Side-chain replacements in a minibinder against a ThiamineS protein

The target, a ThiamineS protein from Streptosporangiales: MTLCVHLLGYPEAVLATDTITLDAPPDATADYVVRQVATLAPGLDEALLHEDGSPRQTTKVMVHGVPVAHRTPIGREPTVTVLASLPCDG

The starting binder, 91 residues long: QSLLAFLDQLENEESDEEFVRIFLENRRNYLPEVIELKKKVAGDKRKSDQAMQVYAMFQGKEELKPGDYDPYEVRALRNIIRMGKSLLEAQ

The predicted pose of the binder on its target:
């Protein structure tokens, strides 16, 4: 299924776009989407994920304007938002 | 106490463990004020994006503990707190 992913914060800045599309299985969880976004540019994995591949607590997936838990099924949603903030205020 | 005073309290907390604990224990009490801030800045894209980052951290639904945040995450959360304070002071 095709998922429209809006980007806010660090992923938006790094990828230089506020929107991407992903192919996601219908049972995909929010953490799957974070991991897919993390593969799209060098350094996103460190910013979005812990070393074990789980999303950082400062990485959020939002559905209908509300952040959801990382294990929340979102594969049937047409649109989600992925946002993350950096520790440094450059 | 107000949202601004709460963010000020957090900025003054030097202990990372205490900072996260205070944030997690109290964030839900301030969610209505964070939502109002998000509405007030909705006409400015940069401020709206910042307010969305603040909102996402305050609205979190996961049951978290201070130990769930590593040093990178604590620094990011501190930056979000500073961002929220700056938005409020501009109002």
């Amino acid at each position: 299924m095709t998922l429209c992913v809006h980007l806010l914060g660090y992923p938006e800045a790094v990828l230089a776009t506020d929107t991407i599309t992903l192919d996601a299985p219908p049972d995909a969880t929010a953490d799957y989407v974070v991991r897919q976004v993390a593969t799209l540019a060098p350094g996103l994995d460190e910013a979005l994920l812990h070393e074990d591949g789980s999303p950082r607590q400062t990485t959020k997936v939002m559905v209908h304007g509300v952040p959801v838990a990382h294990r929340t099924p979102i594969g049937r949603e047409p649109t989600v938002t992925v946002l993350a903030s950096l520790p440094c205020d450059g | 106490q107000s949202l601004l005073a709460f963010l000020d309290q957090l900025e003054n907390e030097e202990s990372d463990e205490e900072f996260v604990r205070i944030f997690l224990e109290n964030r839900r009490n301030y969610l209505p004020e964070v939502i109002e801030l998000k509405k007030k800045v909705a006409g400015d894209k940069r401020k709206s994006d910042q307010a969305m980052q603040v909102y996402a951290m305050f609205q979190g639904k996961e049951e978290l503990k201070p130990g769930d945040y590593d040093p990178y995450e604590v620094r990011a959360l501190r930056n979000i707190i500073r961002m929220g304070k700056s938005l409020l002071e501009a109002q």

The binder meets the target with helix 3, helix 4 and the loop between them. Helix 3 lies over target strand residues L8, K60, M62 and L83 and reaches P67. The loop and the start of helix 4 face a polar patch around target H50, R56, Q57 and T58, and helix 4 continues along target S85 to C88. All structures and outcomes here are model predictions, not experimental results. Each mutant is built on and compared with the reference, meaning the best design up to that point.

1. D49S changes a helix 3 aspartate that rests against target L8, close to the like charge of target E12. The replacement is predicted to be tolerated, with no gain, so the reference stays. Serine only grazes target L8, G9 and E12. Any relief of charge repulsion may be offset by the lost packing, or neither may matter much.

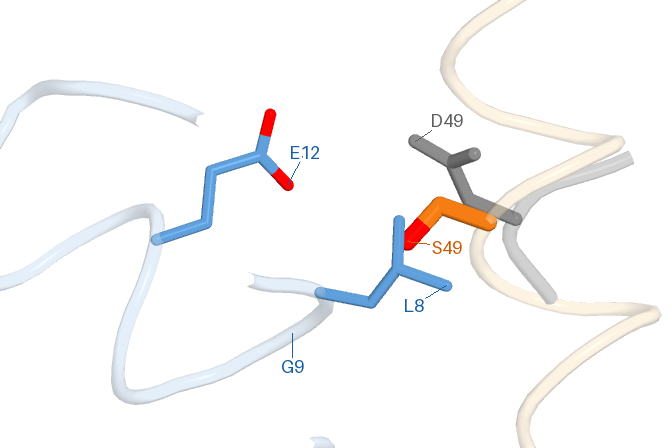
D49S beside target L8, G9 and E12, with the old side chain in gray, the new one in orange and target residues in blue. Only one of the repeated predictions is pictured each time, with dashes for its possible hydrogen bonds; some don't hold up in repeat predictions, and the text doesn't count them.

2. Y72G removes a helix 4 ring that lies against target A47, R56 and P87. By the model, this mutant is less likely to bind, and it is dropped. Glycine makes no lasting contact, and other interactions go too, including the salt bridge from binder K45 to target E12. The ring probably anchors this end of the helix, and glycine may also make the helix less stable.

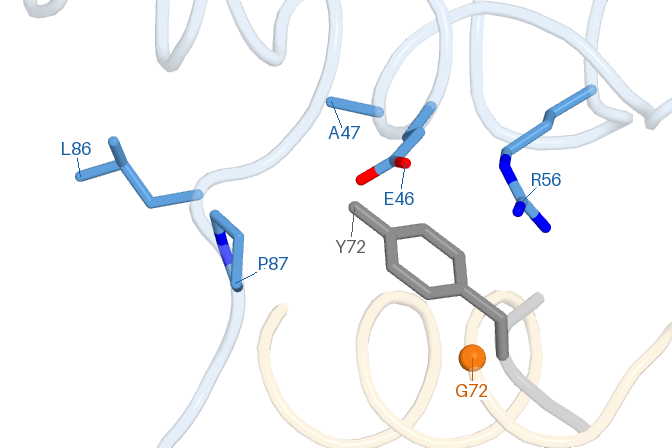
Y72G with target E46, A47, R56, L86 and P87.

3. A76Y enlarges a helix 4 alanine that touches target T58 and P87. The result is expected to be a weaker binder and is not kept. Tyrosine adds contacts with target A47, S85 and L86, but helix 3 loses its hydrogen bonds to target S85 and the G65 backbone, along with the salt bridge to target E12. A ring this large probably shifts the binder, so local gains cost contacts farther away.

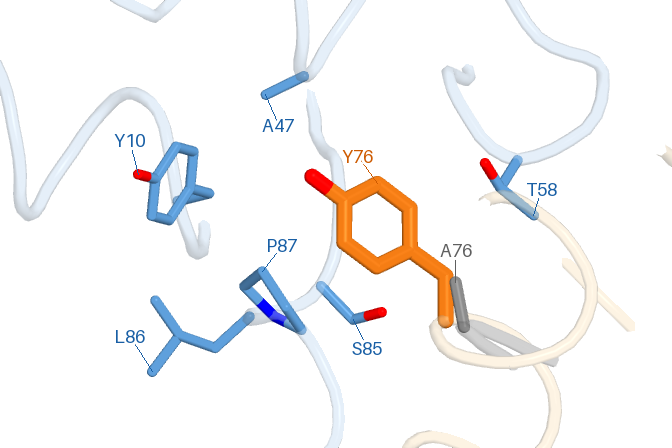
A76Y among target Y10, A47, T58, S85, L86 and P87.

4. N79R replaces a helix 4 asparagine that hydrogen bonds to the backbone of target L86 and touches target C88. The mutant is about as likely to bind, by the model, and the reference is unchanged. Arginine gives up the hydrogen bond and lies along target L86, P87 and C88. Packing by its long side chain may make up the difference.

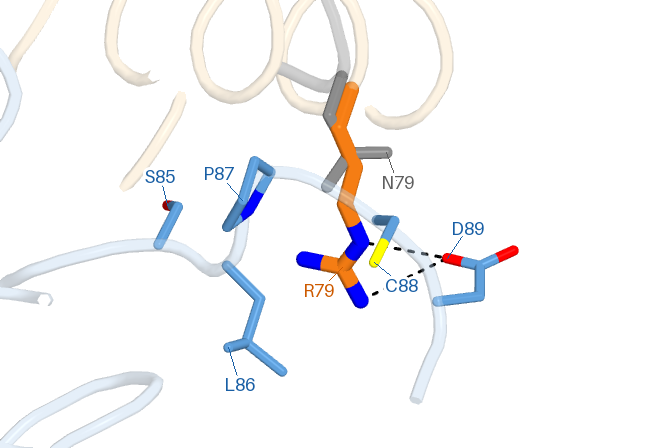
N79R along target S85 through D89.

5. K61Q/E73D alters a loop lysine that just brushes target V66 and P67, and a helix 4 glutamate that sits against target H50, R56, Q57 and T58, hydrogen bonding to H50 and the Q57 backbone. The pair is predicted to be advantageous and becomes the reference. Binder D73 keeps the bond to target H50 and forms a salt bridge with target R56, while binder D68 gains a backbone hydrogen bond to target Q57. The new Q61 has little contact, only skimming target P67. The shorter acid may be better placed for the arginine, but the two replacements cannot be credited separately.

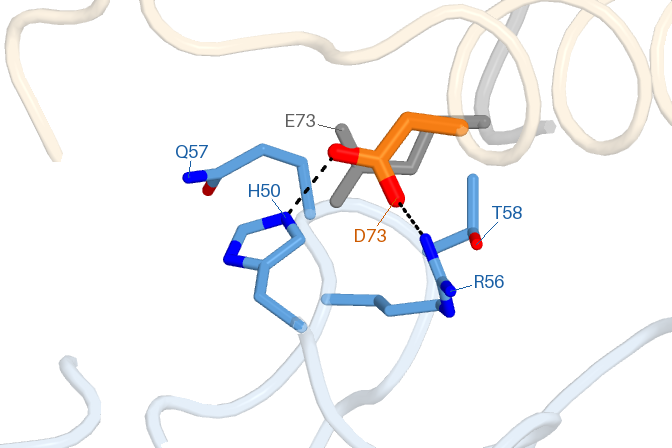
E73D facing target H50, R56, Q57 and T58.

6. A76V changes the alanine that sits against target T58 and P87. This mutant is expected to be a stronger binder and takes over as the reference. Valine keeps both contacts and adds target S85. Binder D73 now hydrogen bonds to target T58 instead of H50, and binder A56 reaches target M62, although binder D68 lets go of target Q57. Taken with the tyrosine result, this suggests a small space that two extra methyl groups fill and an aromatic ring overfills.

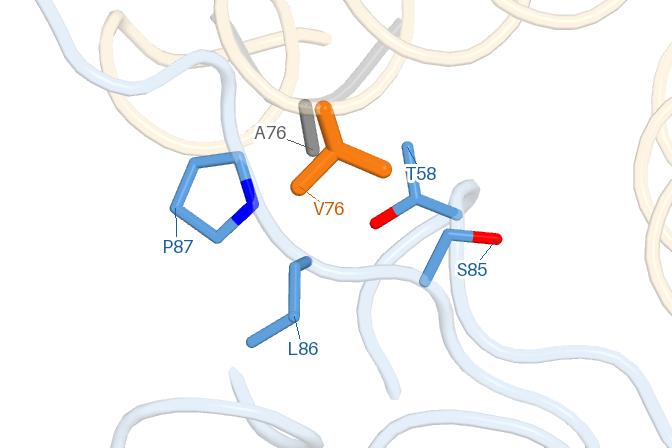
A76V next to target T58, S85, L86 and P87.

7. Q59F/Y72R replaces a helix 3 glutamine resting on target P67 and the tyrosine that spans target A47, R56 and P87. The combination is predicted to be damaging and is set aside. Phenylalanine hardly reaches target P67. Arginine still touches target A47 and R56, but loses P87 and puts a positive charge beside that of R56. Repulsion and lost ring packing are plausible causes, though Q59F may contribute too.

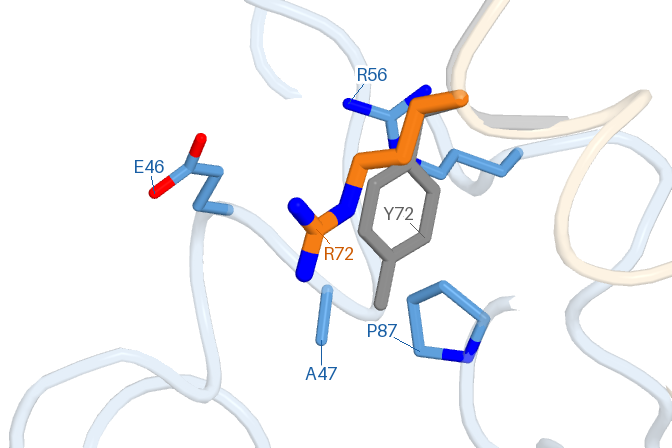
Y72R with target E46, A47, R56 and P87.

8. L64S swaps a loop leucine that leans on target Q57 for a small polar residue. The model makes this mutant more likely to bind, and it is the new reference. Serine still touches target Q57, but the notable change is at binder Q61, which now hydrogen bonds to both the side chain and backbone of Q57. Removing bulk probably lets the loop settle against the target. The gain comes even though binder R27 now lies near the like charge of target K60.

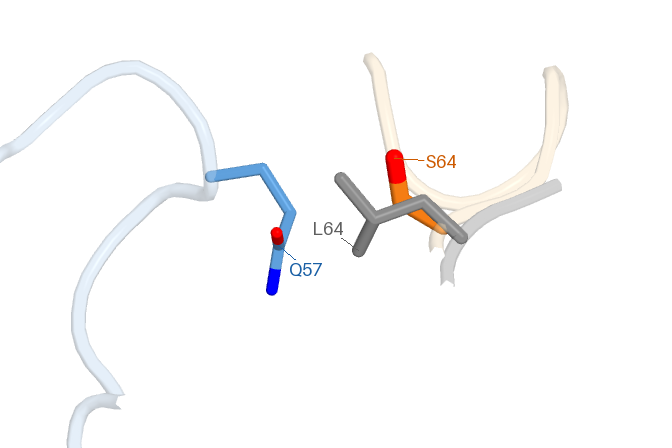
L64S beside target Q57.

9. A56E puts an acid in place of a helix 3 alanine that is tucked against target K60, M62 and L83. A much weaker binder is expected, and the reference stands. Glutamate touches the same residues and target P67, yet forms no salt bridge with K60. Binder Y55 loses target M62, and binder Q61 loses its hydrogen bonds to target Q57. The likely problem is a larger, charged group forced into a tight and mostly nonpolar spot, where it sheds water without finding a partner.

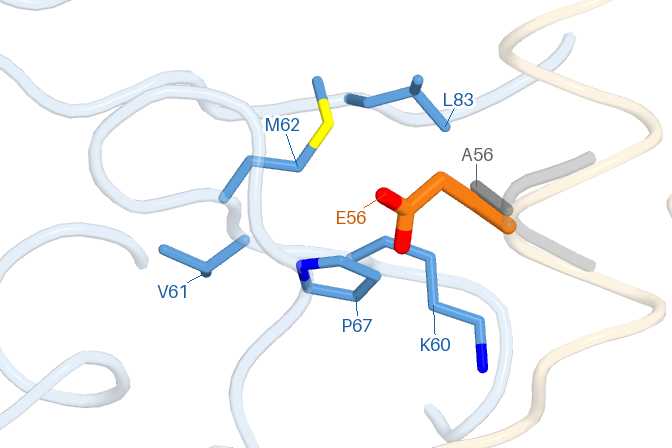
A56E among target K60, V61, M62, P67 and L83.

10. Q61M/Y69W changes two loop residues. In the reference, the glutamine hydrogen bonds to target Q57 and K60 and lies over target P67, V68 and A69, while the tyrosine touches target Q57 and T58. This mutant is less likely to bind, by the model, and is not carried forward. Methionine keeps the packing but none of the hydrogen bonds, and tryptophan touches the same residues as tyrosine did. Binder E62 and S64 also lose interactions with target Q57. The missing amide is the more obvious explanation, although the larger ring could share the blame.

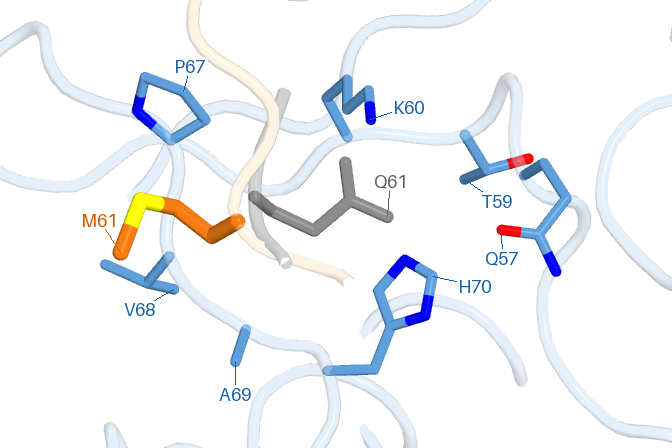
Q61M with target Q57, T59, K60 and P67 through H70.

11. M52S shortens a helix 3 methionine that contacts target L8. The change is predicted to be tolerated and leaves the reference in place. Serine makes only glancing contact with target L8 and L83. The methionine seems to add little, perhaps because binder D49 and Q53 also cover that leucine at target position 8.

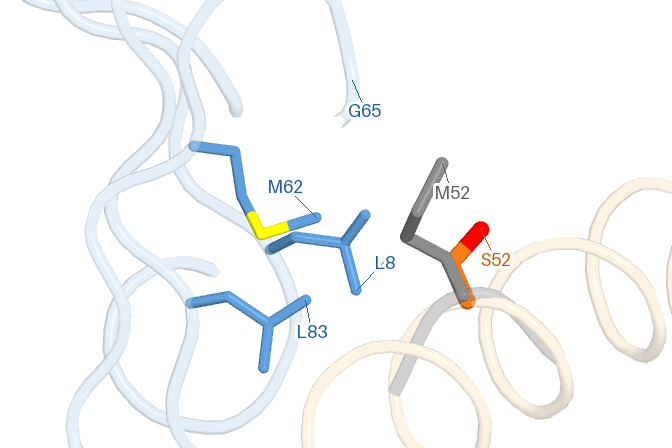
M52S near target L8, M62, G65 and L83.

12. R75L replaces a helix 4 arginine that rests on target P87 and makes a backbone-to-backbone hydrogen bond with target C88. Neither a stronger nor a weaker binder is expected, so arginine is retained. Leucine preserves both interactions. That makes chemical sense, since its nonpolar side chain can cover a proline and the hydrogen bond uses only main-chain atoms.

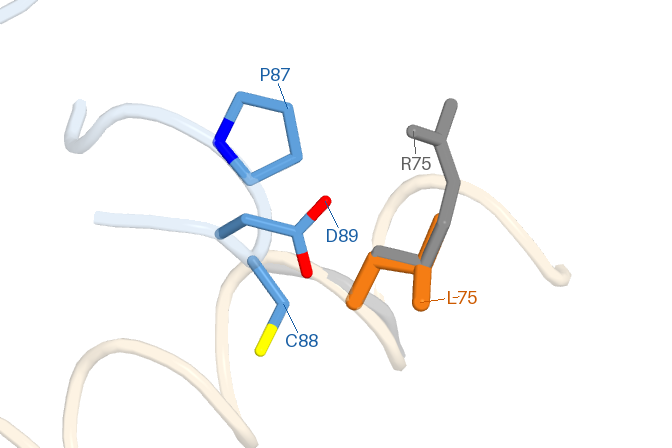
R75L beside target P87, C88 and D89.

13. D70P/N79F replaces a loop aspartate that forms a salt bridge with target R56, and the asparagine that bonds to the target L86 backbone and touches P87 and C88. Together they are predicted to be damaging, and neither is kept. Proline sits against target H50 with no salt bridge, and phenylalanine keeps the packing without the hydrogen bond. Binder Q61 also loses its bonds to target Q57 and K60. Because N79R gives up the same backbone bond at no apparent cost, suspicion falls more on the lost charge or a stiffened loop, but the phenylalanine is not tested alone.

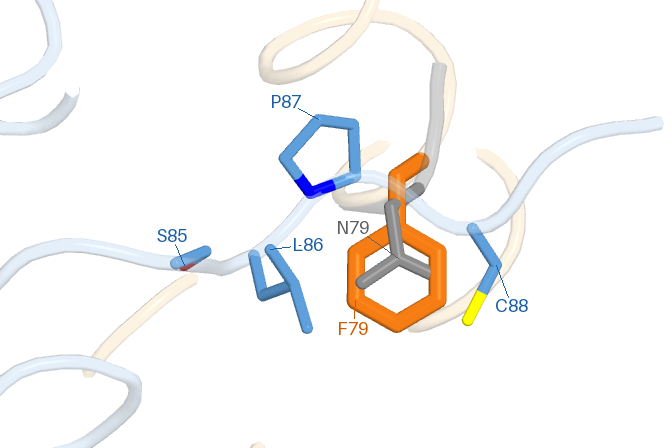
N79F along target S85, L86, P87 and C88.

14. S64A removes the hydroxyl from the loop serine touching target Q57. By the model, binding is about equally likely, and serine stays in the reference. Alanine keeps the same contact. This suggests that the benefit of L64S comes from smaller size rather than from the hydroxyl.

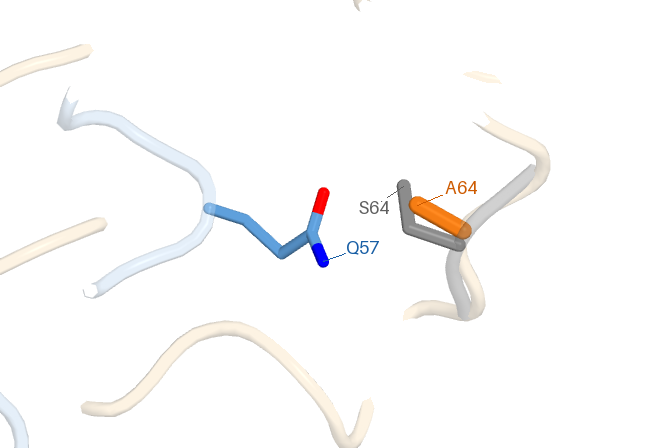
S64A beside target Q57.

15. L77S changes a helix 4 leucine that lies against target T58. The mutant is expected to be a weaker binder and is discarded. Serine scarcely reaches the threonine, and on helix 3, binder M57 loses target T58 while binder A56 loses target M62. New hydrogen bonds from the loop to target H50 and Q57 do not make up for this. The leucine probably both covers T58 and helps keep the two helices in position.

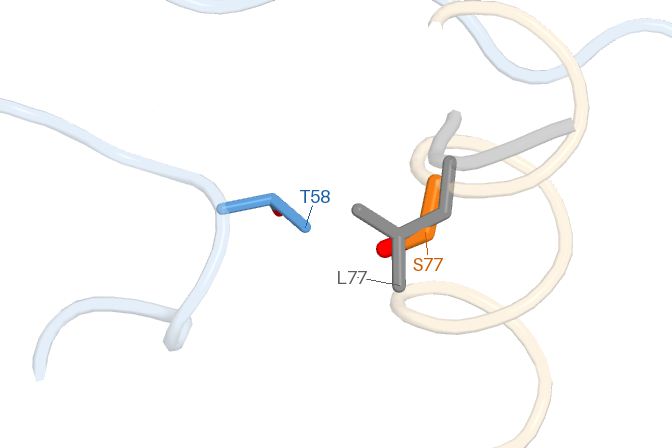
L77S next to target T58.

16. D73E/L77E lengthens the aspartate that pairs with target R56 and hydrogen bonds to target T58, and puts an acid in place of the leucine on T58. The model finds this mutant less likely to bind, so the reference holds. Binder E73 bonds to target H50 and the Q57 backbone, as in the starting design, but lacks the salt bridge and the bond to T58. Binder E77 still touches target T58, while binder M57 loses target T58 and K60. The result fits a preference for aspartate at 73 and a nonpolar residue at 77, without separating the two effects.

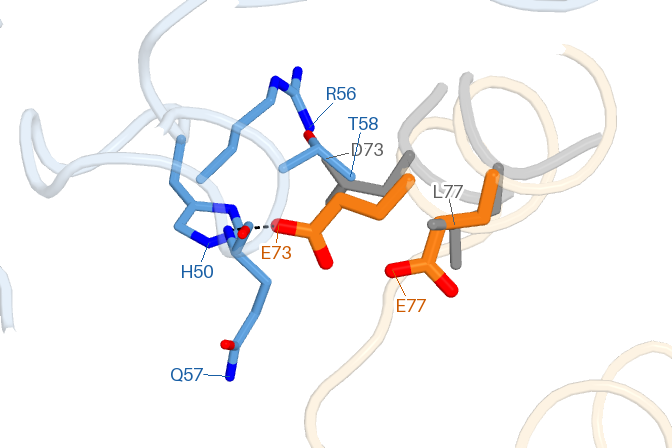
D73E/L77E with target H50, R56, Q57 and T58.

17. Y72I puts a branched aliphatic side chain in place of the ring lying on target A47, R56 and P87. This replacement is predicted to be damaging and is not adopted. Isoleucine touches only target R56, and binder Q61 loses its hydrogen bonds to target Q57. Nonpolar character alone seems insufficient. Glycine, arginine and isoleucine all lose target P87, which suggests that the reach and flat face of the ring matter.

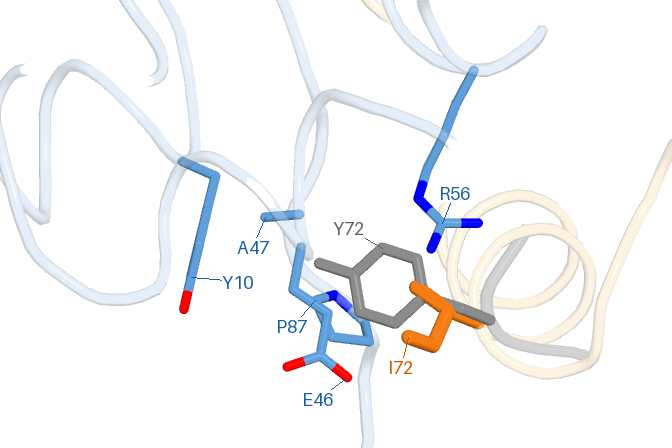
Y72I with target Y10, E46, A47, R56 and P87.

The best design overall is mutant 8, which carries K61Q/L64S/E73D/A76V. It is expected to be a much stronger binder than the starting design, and its interface is modelled with confidence.

Its sequence is: QSLLAFLDQLENEESDEEFVRIFLENRRNYLPEVIELKKKVAGDKRKSDQAMQVYAMFQGQEESKPGDYDPYDVRVLRNIIRMGKSLLEAQ

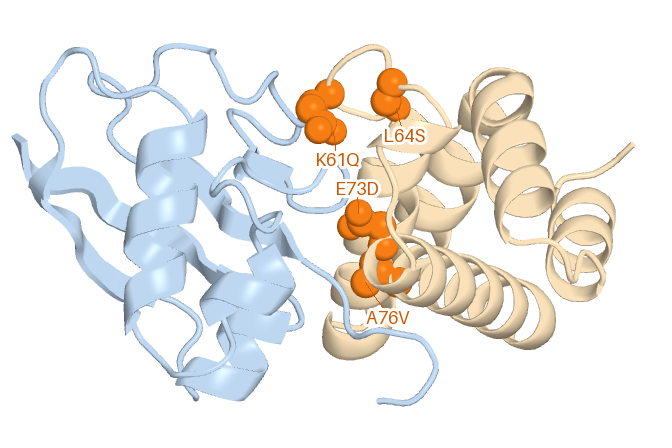
The final complex, with the target in pale blue, the binder in pale orange and the side chains that differ from the start as orange spheres.

For this target, the predictions favor nonpolar side chains of carefully matched size at the main packing positions. Binder position 56 suits alanine against target K60, M62 and L83, and position 76 suits valine between target T58, S85 and P87. Leucine at 77 covers target T58, and tyrosine at 72 spans target A47, R56 and P87.

At the polar patch, the favored design has aspartates at binder positions 70 and 73 pairing with target R56, and glutamine at 61 hydrogen bonding to target Q57 and K60. The evidence for these three comes from double replacements, so it is less direct. Position 64 does best with a small residue, either serine or alanine. Binder positions 49, 52, 75 and 79 appear more forgiving, each accepting a quite different side chain.

The predictions argue against glutamate at binder position 56, a large ring at 76, leucine at 64, a small polar residue at 77 and giving up the ring at 72. They also caution against choosing a side chain just because it touches more of the target, since A56E and A76Y both add local contacts while disrupting others across the interface.